A nanobody against Mesorhizobium adenosylmethionine decarboxylase

The target is adenosylmethionine decarboxylase from Mesorhizobium, an enzyme of polyamine synthesis.

Target sequence, possibly a single domain of the protein: MLFAAGPTASAQGCYGYTTYCWSPSGYSPSFPILEDITASPGEPGGLPGRHLIVELHDAIGLGDAPFIEHVLRRAAEDAKAQLLALHHHVFMPAGGITAFAMLAESHISIHTWPAERYAALDIFMCGVCNPIACLPALATSFLPARIGVLDLYRGLDAEDQAATEIQPTSIDRG

Starting nanobody, 113 residues: DVQLQASGGGSVQAGGSLRLSCVASQNLSDDYILGWYRQVPGSQRERVALIYDDRTNLAGSVEGRFTISRDNAKNSIYLQMNNLKPEDSAVYYCRAELEKDYWGQGTQVTVSS

The two are predicted to dock like this:
Amino acid sequence: MLFAAGPTASAQGCYGYTTYCWSPSGYSPSFPILEDITASPGEPGGLPGRHLIVELHDAIGLGDAPFIEHVLRRAAEDAKAQLLALHHHVFMPAGGITAFAMLAESHISIHTWPAERYAALDIFMCGVCNPIACLPALATSFLPARIGVLDLYRGLDAEDQAATEIQPTSIDRG
Amino acid sequence: DVQLQASGGGSVQAGGSLRLSCVASQNLSDDYILGWYRQVPGSQRERVALIYDDRTNLAGSVEGRFTISRDNAKNSIYLQMNNLKPEDSAVYYCRAELEKDYWGQGTQVTVSS
């Protein structure tokens, strides 16, 4: 993986994640910006895309819908993505929030569990945008104790991603 | 490079108070995420408190008892610890992070029953 943060990053604190861990100790939210190997010459939306599956642990601000929308707008801006639409829904009585930022380059989504102080994000971008650039805004806004990241490239051959291919007819069992 | 000097630890009885200080060798801008962590021998460091700009996040175990603050004029970070418990005994480390991650040398806090 090309996107491990600095020599102080530790995989031991990021169970189930392959690339980045902000905490348990020494991990920095200042992620190195690696060269964007996913950029398509001259076209937004080119392949391959890059998908970060992000875990925020022991975070704050997770029940505040306007705040969450502000953070998603800032994250999109930091990644130089074009925001097309932004919506949220508050789930009562627990007050969890789902928010979705539709981008010209794909999307950012967040689901929060305020009582658990946990949030799950998807940051998927293609073209010239780099979803890693979203992470500092998450760290500085939600102040999580640690961030888990699974970093995937999308639109590659399934063999490169160890994916299981399924024939469409094989799943129709009637 | 930023150098951090932690101080203010010591021994105190349960229910007492201590104030930890951490002085940076250079100006800490509002862009730094600043914090205090603690470690008991044989365990991983755990986050105690974070501060960024005017937002703070305290671990659940210390919420209501500890306060983190900063003084940019003095290049300093503080942890005010009130109503201390034996479980709070640990080495406390300050941290400053921006492009790189900087740690203080630690200061021992010991809380006796």
């Amino acid at each position: 993986m090309l996107f491990a943060a600095g020599p102080t990053a530790s995989a031991q604190g990021c169970y189930g994640y392959t690339t980045y861990c902000w905490s348990p100790s020494g991990y920095s939210p200042s992620f190195p910006i690696l060269e964007d190997i996913t950029a398509s010459p001259g076209e937004p939306g080119g392949l391959p895309g890059r998908h970060l599956i992000v875990e925020l642990h022991d975070a704050i601000g997770l029940g505040d819908a306007p705040f969450i929308e502000h953070v998603l707008r800032r994250a999109a801006e930091d990644a130089k993505a074009q925001l097309l639409a932004l919506h949220h829904h508050v789930f009562m009585p627990a007050g969890g929030i789902t928010a979705f930022a539709m981008l010209a380059e794909s999307h950012i989504s967040i689901h929060t569990w305020p009582a658990e102080r946990y949030a799950a994000l998807d940051i998927f971008m293609c073209g010239v945008c780099n979803p890693i650039a979203c992470l500092p805004a998450l760290a500085t806004s939600f102040l999580p104790a640690r961030i888990g990241v699974l970093d995937l490239y999308r639109g590659l051959d399934a063999e490169d991603q160890a994916a299981t291919e399924i024939q469409p007819t094989s799943i129709d069992r009637g | 490079d930023v150098q951090l000097q932690a101080s203010g630890g010591g021994s105190v009885q349960a229910g007492g108070s201590l104030r930890l200080s951490c002085v940076a060798s250079q100006n800490l801008s509002d862009d730094y995420i600043l914090g205090w962590y603690r470690q008991v021998p044989g365990s991983q460091r755990e986050r105690v408190a974070l501060i960024y700009d005017d937002r703070t996040n305290l671990a659940g175990s210390v919420e209501g008892r500890f306060t983190i603050s900063r003084d940019n004029a003095k290049n300093s970070i503080y942890l005010q610890m009130n109503n201390l418990k034996p479980e709070d005994s640990a080495v406390y480390y300050c941290r400053a992070e921006l492009e790189k991650d900087y740690w203080g040398q630690g200061t021992q806090v010991t809380v006796s029953s």

The site combines a helical surface around A139 and T140, the following loop bearing L143, and a neighbouring patch of D58, I60 and R117. The starting nanobody meets it through CDR2, its own I33 in CDR1 and framework R47. Numbering runs sequentially along each chain, without an antibody scheme, and all mutations are in the nanobody. Every structure and binding effect described here is computed, not measured.

1. L58Q changes a CDR2 leucine that only grazes target R117. The variant comes out far behind the starting design in the prediction, with no reliable pose. So light a contact does not explain the loss; the leucine may help support CDR2 itself.

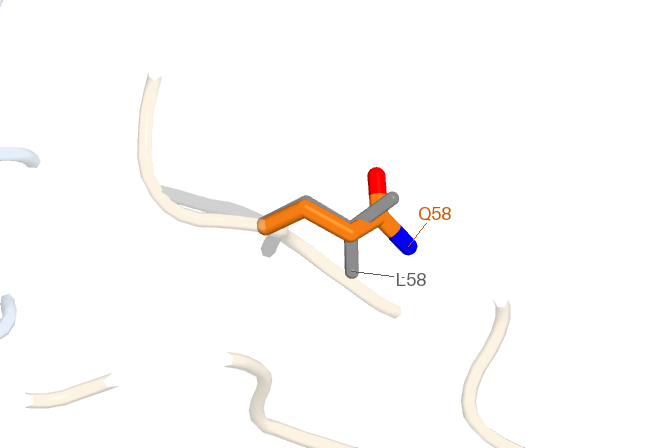
L58Q laid onto the earlier pose, with the old side chain gray, the new one orange and no target residue (blue in other close-ups) near enough to draw. Each close-up shows one of several predicted models, with close polar atoms joined by dashes; the text counts only contacts that most of the models share.

2. N57D alters a CDR2 asparagine that hydrogen-bonds to target R117 and the backbone of D58 and L143, while resting against I60 and L143. The prediction puts it far behind, and the complex cannot be placed with confidence. Aspartate has the same shape but lacks the amide donor, and probably brings an unwelcome negative charge near target D58.

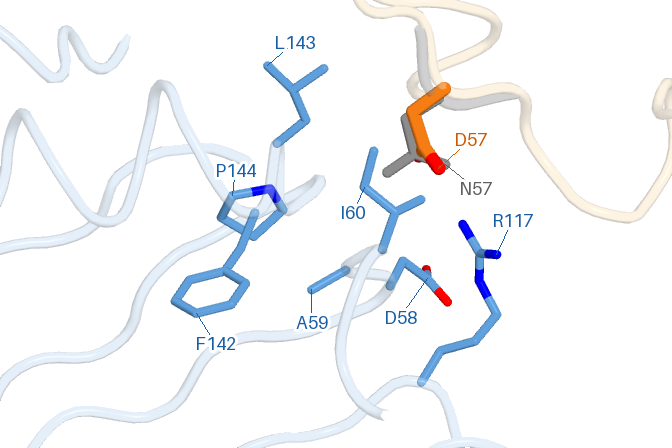
N57D laid onto the earlier pose, among target D58, I60, R117 and L143.

3. Y52I+E99G replaces a CDR2 tyrosine lying on target T140 and L143, and a CDR3 glutamate with no lasting contact. The pair comes out far behind in the prediction. No dependable pose emerges, and the lost ring cannot be separated from the flexibility that glycine may add.

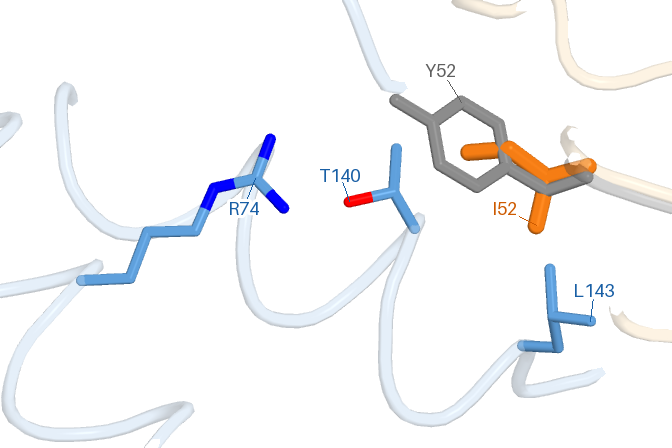
Y52I laid onto the earlier pose, with target R74, T140 and L143.

4. N57F puts an aromatic ring in place of the asparagine bonded to target D58, R117 and L143. It lands far behind in the prediction, without a credible pose. Phenylalanine is bulkier and cannot make those hydrogen bonds, so together with N57D it suggests a need for a compact, neutral amide.

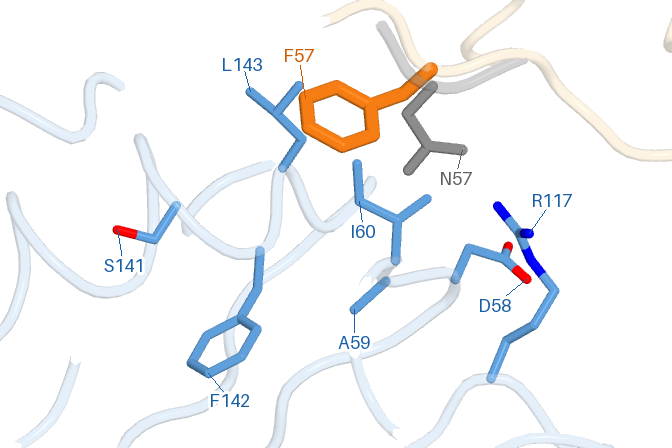
N57F laid onto the earlier pose, near target D58, I60, R117 and L143.

5. Y52M changes only the tyrosine covering target T140 and L143. In the prediction it falls far behind, and its placement is uncertain. Hydrophobicity alone seems insufficient here, as a flexible chain may be a poor substitute for a flat ring.

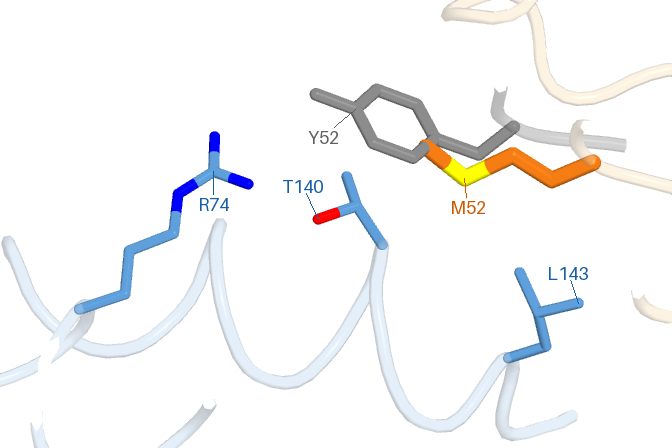
Y52M beside target R74, T140 and L143.

6. R95V+K100S removes two positive charges from CDR3, where R95 brushes target Y27 and K100 has no regular partner. This design comes out far ahead in the prediction and becomes the current lead. Neither new residue holds a contact, but the pose moves: nanobody I33 reaches target L143, and nanobody R55 gains a hydrogen bond to the S141 backbone. The benefit looks indirect, perhaps through charge or loop shape, and neither mutation can be credited alone.

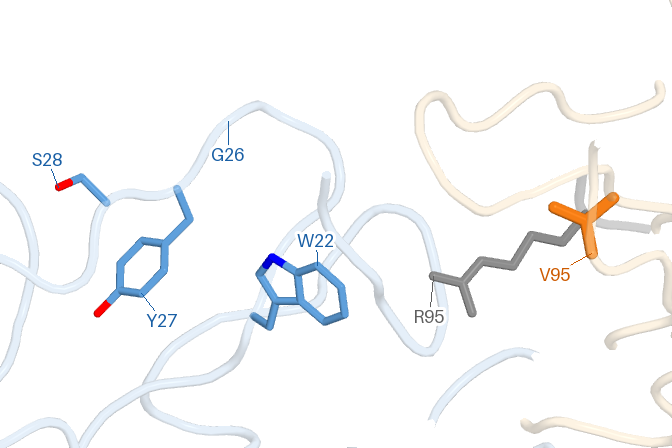
R95V near target W22, G26, Y27 and S28.

7. Y52H, made on this new background, offers a smaller ring for the tyrosine on target T140 and L143. It comes out about level in the prediction, so the current lead keeps tyrosine. Histidine preserves both contacts, which suggests that a flat ring matters more than the hydroxyl.

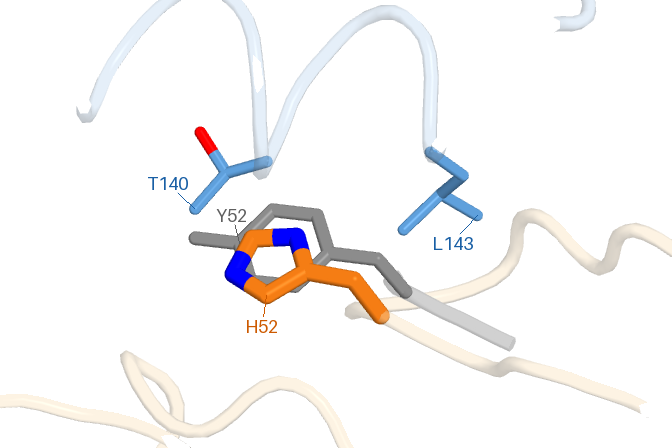
Y52H against target T140 and L143.

8. L98I moves the branch point of a CDR3 leucine that sits against target T140. The variant comes out behind in the prediction. The pose shifts, and isoleucine leaves T140 and only skims target P24. Branching next to the backbone probably spoils the fit against the helix.

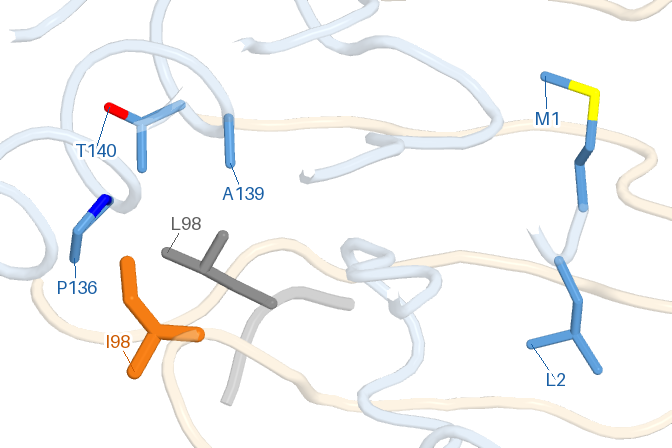
L98I with target P136, A139 and T140.

9. L50S+I51V shortens two CDR2 residues at target L143, which L50 presses against and I51 barely reaches. The prediction places the pair far behind the current lead and yields no trustworthy pose. Losing the leucine's hydrophobic cover is a plausible cause, though I51V may contribute.

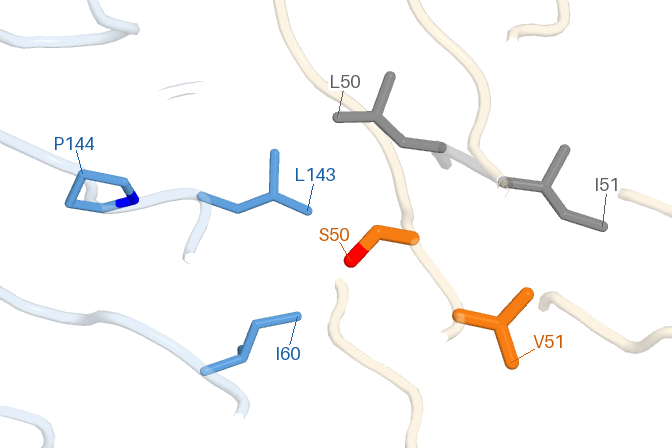
L50S+I51V near target I60, L143 and P144.

10. Y52T+T56M swaps the ring on target T140 and L143, along with a CDR2 threonine in faint contact with target I60 and L143. Together they come out far behind in the prediction. T52 retains only L143, M56 adds nothing, and in the altered pose nanobody R55 loses its backbone bonds to T140 and S141. The ring may help position R55, but the two mutations are not separated.

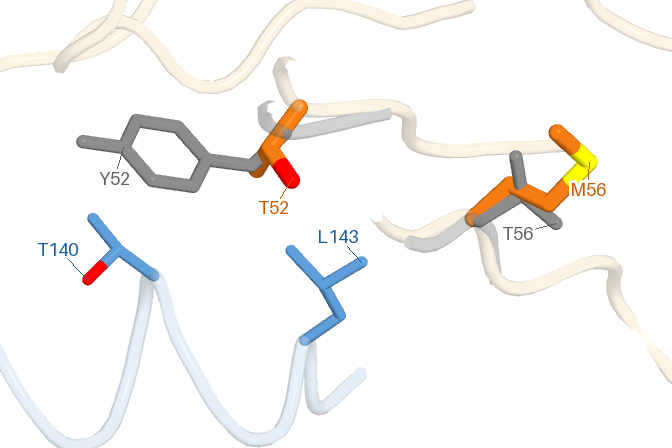
Y52T+T56M with target T140 and L143.

11. R55N+T56L changes that lightly engaged threonine and the arginine beside it, which lies along target I60 and F67 and bonds to the backbone of T140 and S141. The variant finishes far behind in the prediction, with no convincing pose. Asparagine is probably too short to reach the carbonyls at the helix end, although T56L could share the blame.

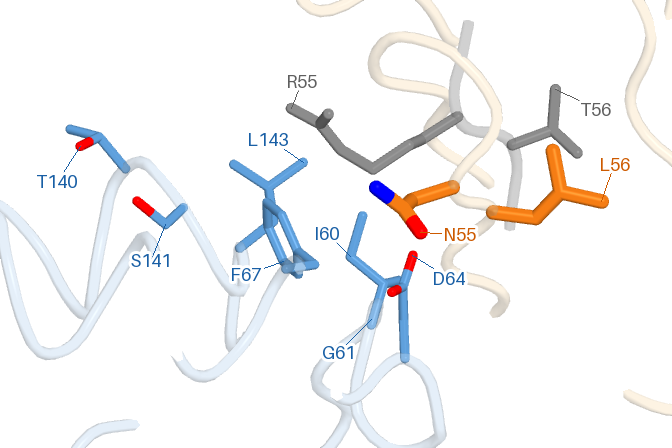
R55N+T56L among target I60, F67, T140, S141 and L143.

12. I33L substitutes an isomer for the CDR1 isoleucine seated on target A139, T140 and L143. In the prediction it comes out behind. The nanobody shifts, L33 only brushes target P24, A139 and L143, and nanobody R55 slips off I60. With size unchanged, side-chain shape is the likely explanation.

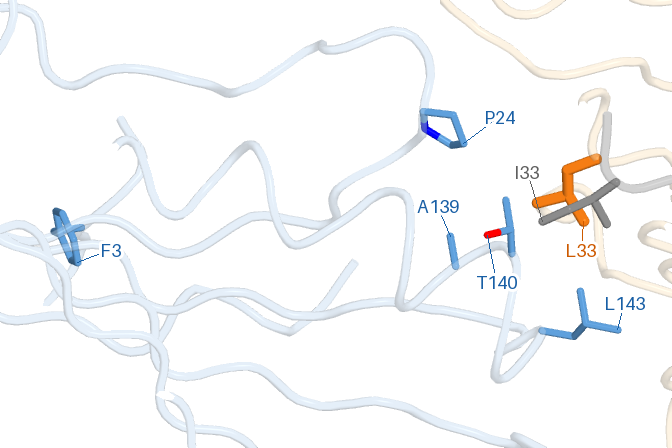
Nanobody I33L with target P24, A139, T140 and L143.

13. E99Y replaces a CDR3 glutamate that, in the current lead, just touches target P24. It comes out ahead in the prediction and is carried forward. The pose adjusts and the tyrosine settles on target I33 and P136, while nanobody R55 gives up I60. A broad ring probably suits this nonpolar patch better than a carboxylate does.

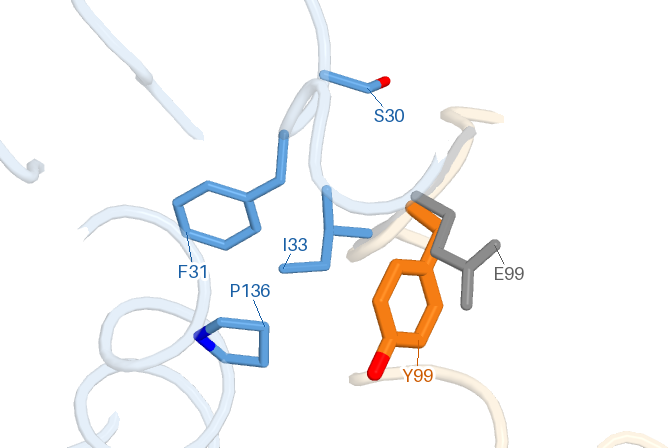
E99Y, with the old binder laid onto the new pose, near target S30, F31, I33 and P136.

14. L28I+I33L exchanges isomers in CDR1, where L28 has no persistent contact and I33 rests on target A139, T140 and L143. The prediction leaves this pair far behind the current lead. I28 still finds no partner, L33 ends up on target W22, and in the shifted pose nanobody L98 loses T140 and Y99 loses P136. This agrees with round 12 on the value of isoleucine at 33, though L28I may add to the damage.

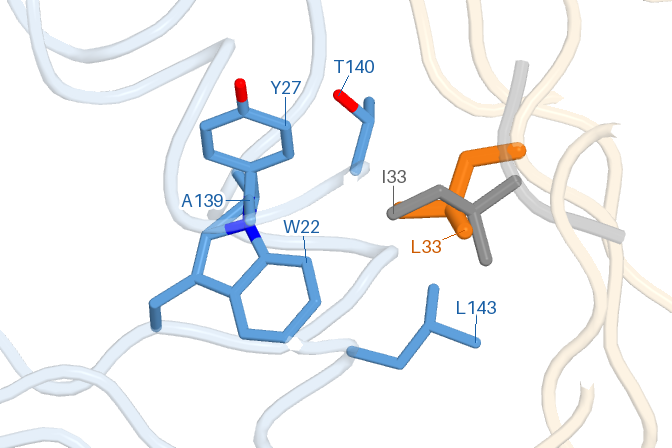
Nanobody I33L with target W22, Y27, A139, T140 and L143.

15. Y99S trims the ring that covers target I33 and P136. It comes out far behind in the prediction. Serine merely grazes target S30 and P32, and nanobody L98 lifts off T140 as the pose moves. The ring appears both to cover its own patch and to steady the neighbouring leucine.

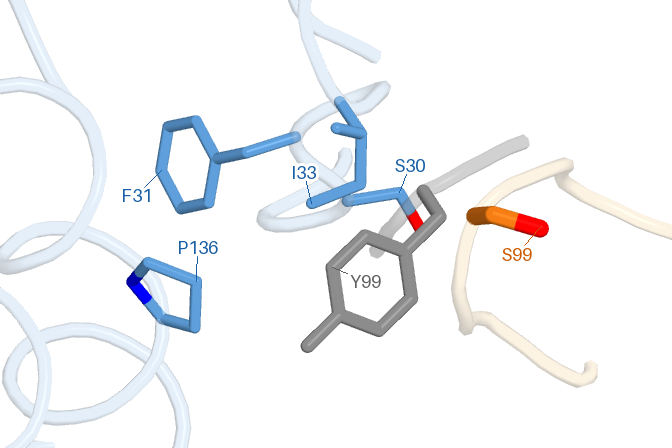
Y99S near target S30, F31, I33 and P136.

16. Y52G removes the side chain that, in the current lead, leans on target T140. The prediction puts it behind. Glycine scarcely touches L143, and with the shift nanobody R55 loses its T140 backbone bond but regains I60 and forms a salt bridge with target D64. That compensation may explain why the loss is milder than with methionine, although the backgrounds differ.

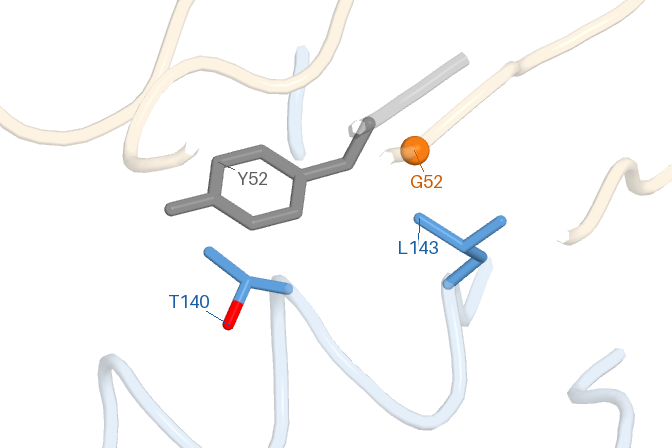
Y52G with target T140 and L143.

The best design is that of round 13, carrying R95V+E99Y+K100S. It comes out far ahead of the start in the prediction, with a confidently modelled interface.

Final sequence: DVQLQASGGGSVQAGGSLRLSCVASQNLSDDYILGWYRQVPGSQRERVALIYDDRTNLAGSVEGRFTISRDNAKNSIYLQMNNLKPEDSAVYYCVAELYSDYWGQGTQVTVSS

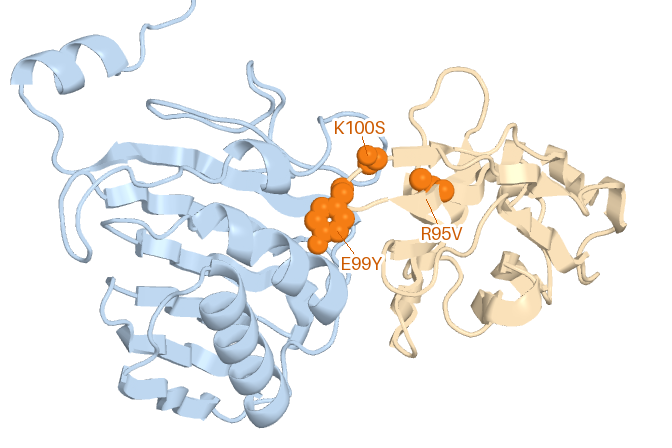
The final complex, with the target pale blue, the nanobody pale orange and the side chains that differ from the start as orange spheres.

The predictions favor a binder that covers the target's nonpolar surface from P136 to L143 with well-fitted side chains. On the nanobody, that means isoleucine at 33 against A139, T140 and L143, leucine at 98 against P136 and T140, and a flat ring, tyrosine or histidine, at 52 over T140. A tyrosine at 99 extends the cover to target I33 and P136. Leucine at 50 on target L143 also looks worth keeping, though it was changed only in a pair.

For polar anchors, they favor asparagine at 57, bonded to target R117 and the D58 and L143 backbone, and probably arginine at 55, reaching the T140 and S141 backbone. Nanobody R47 forms a salt bridge with target D58 despite lying near R117, and nanobody Y37 and E97 rest on target P24, but none of these was varied. Away from direct contact, the predictions prefer valine at 95 together with serine at 100, and leucine at 58. They disfavor aspartate or phenylalanine at 57, losing the ring at 52 or 99, and even a swap between leucine and isoleucine at 33 or 98.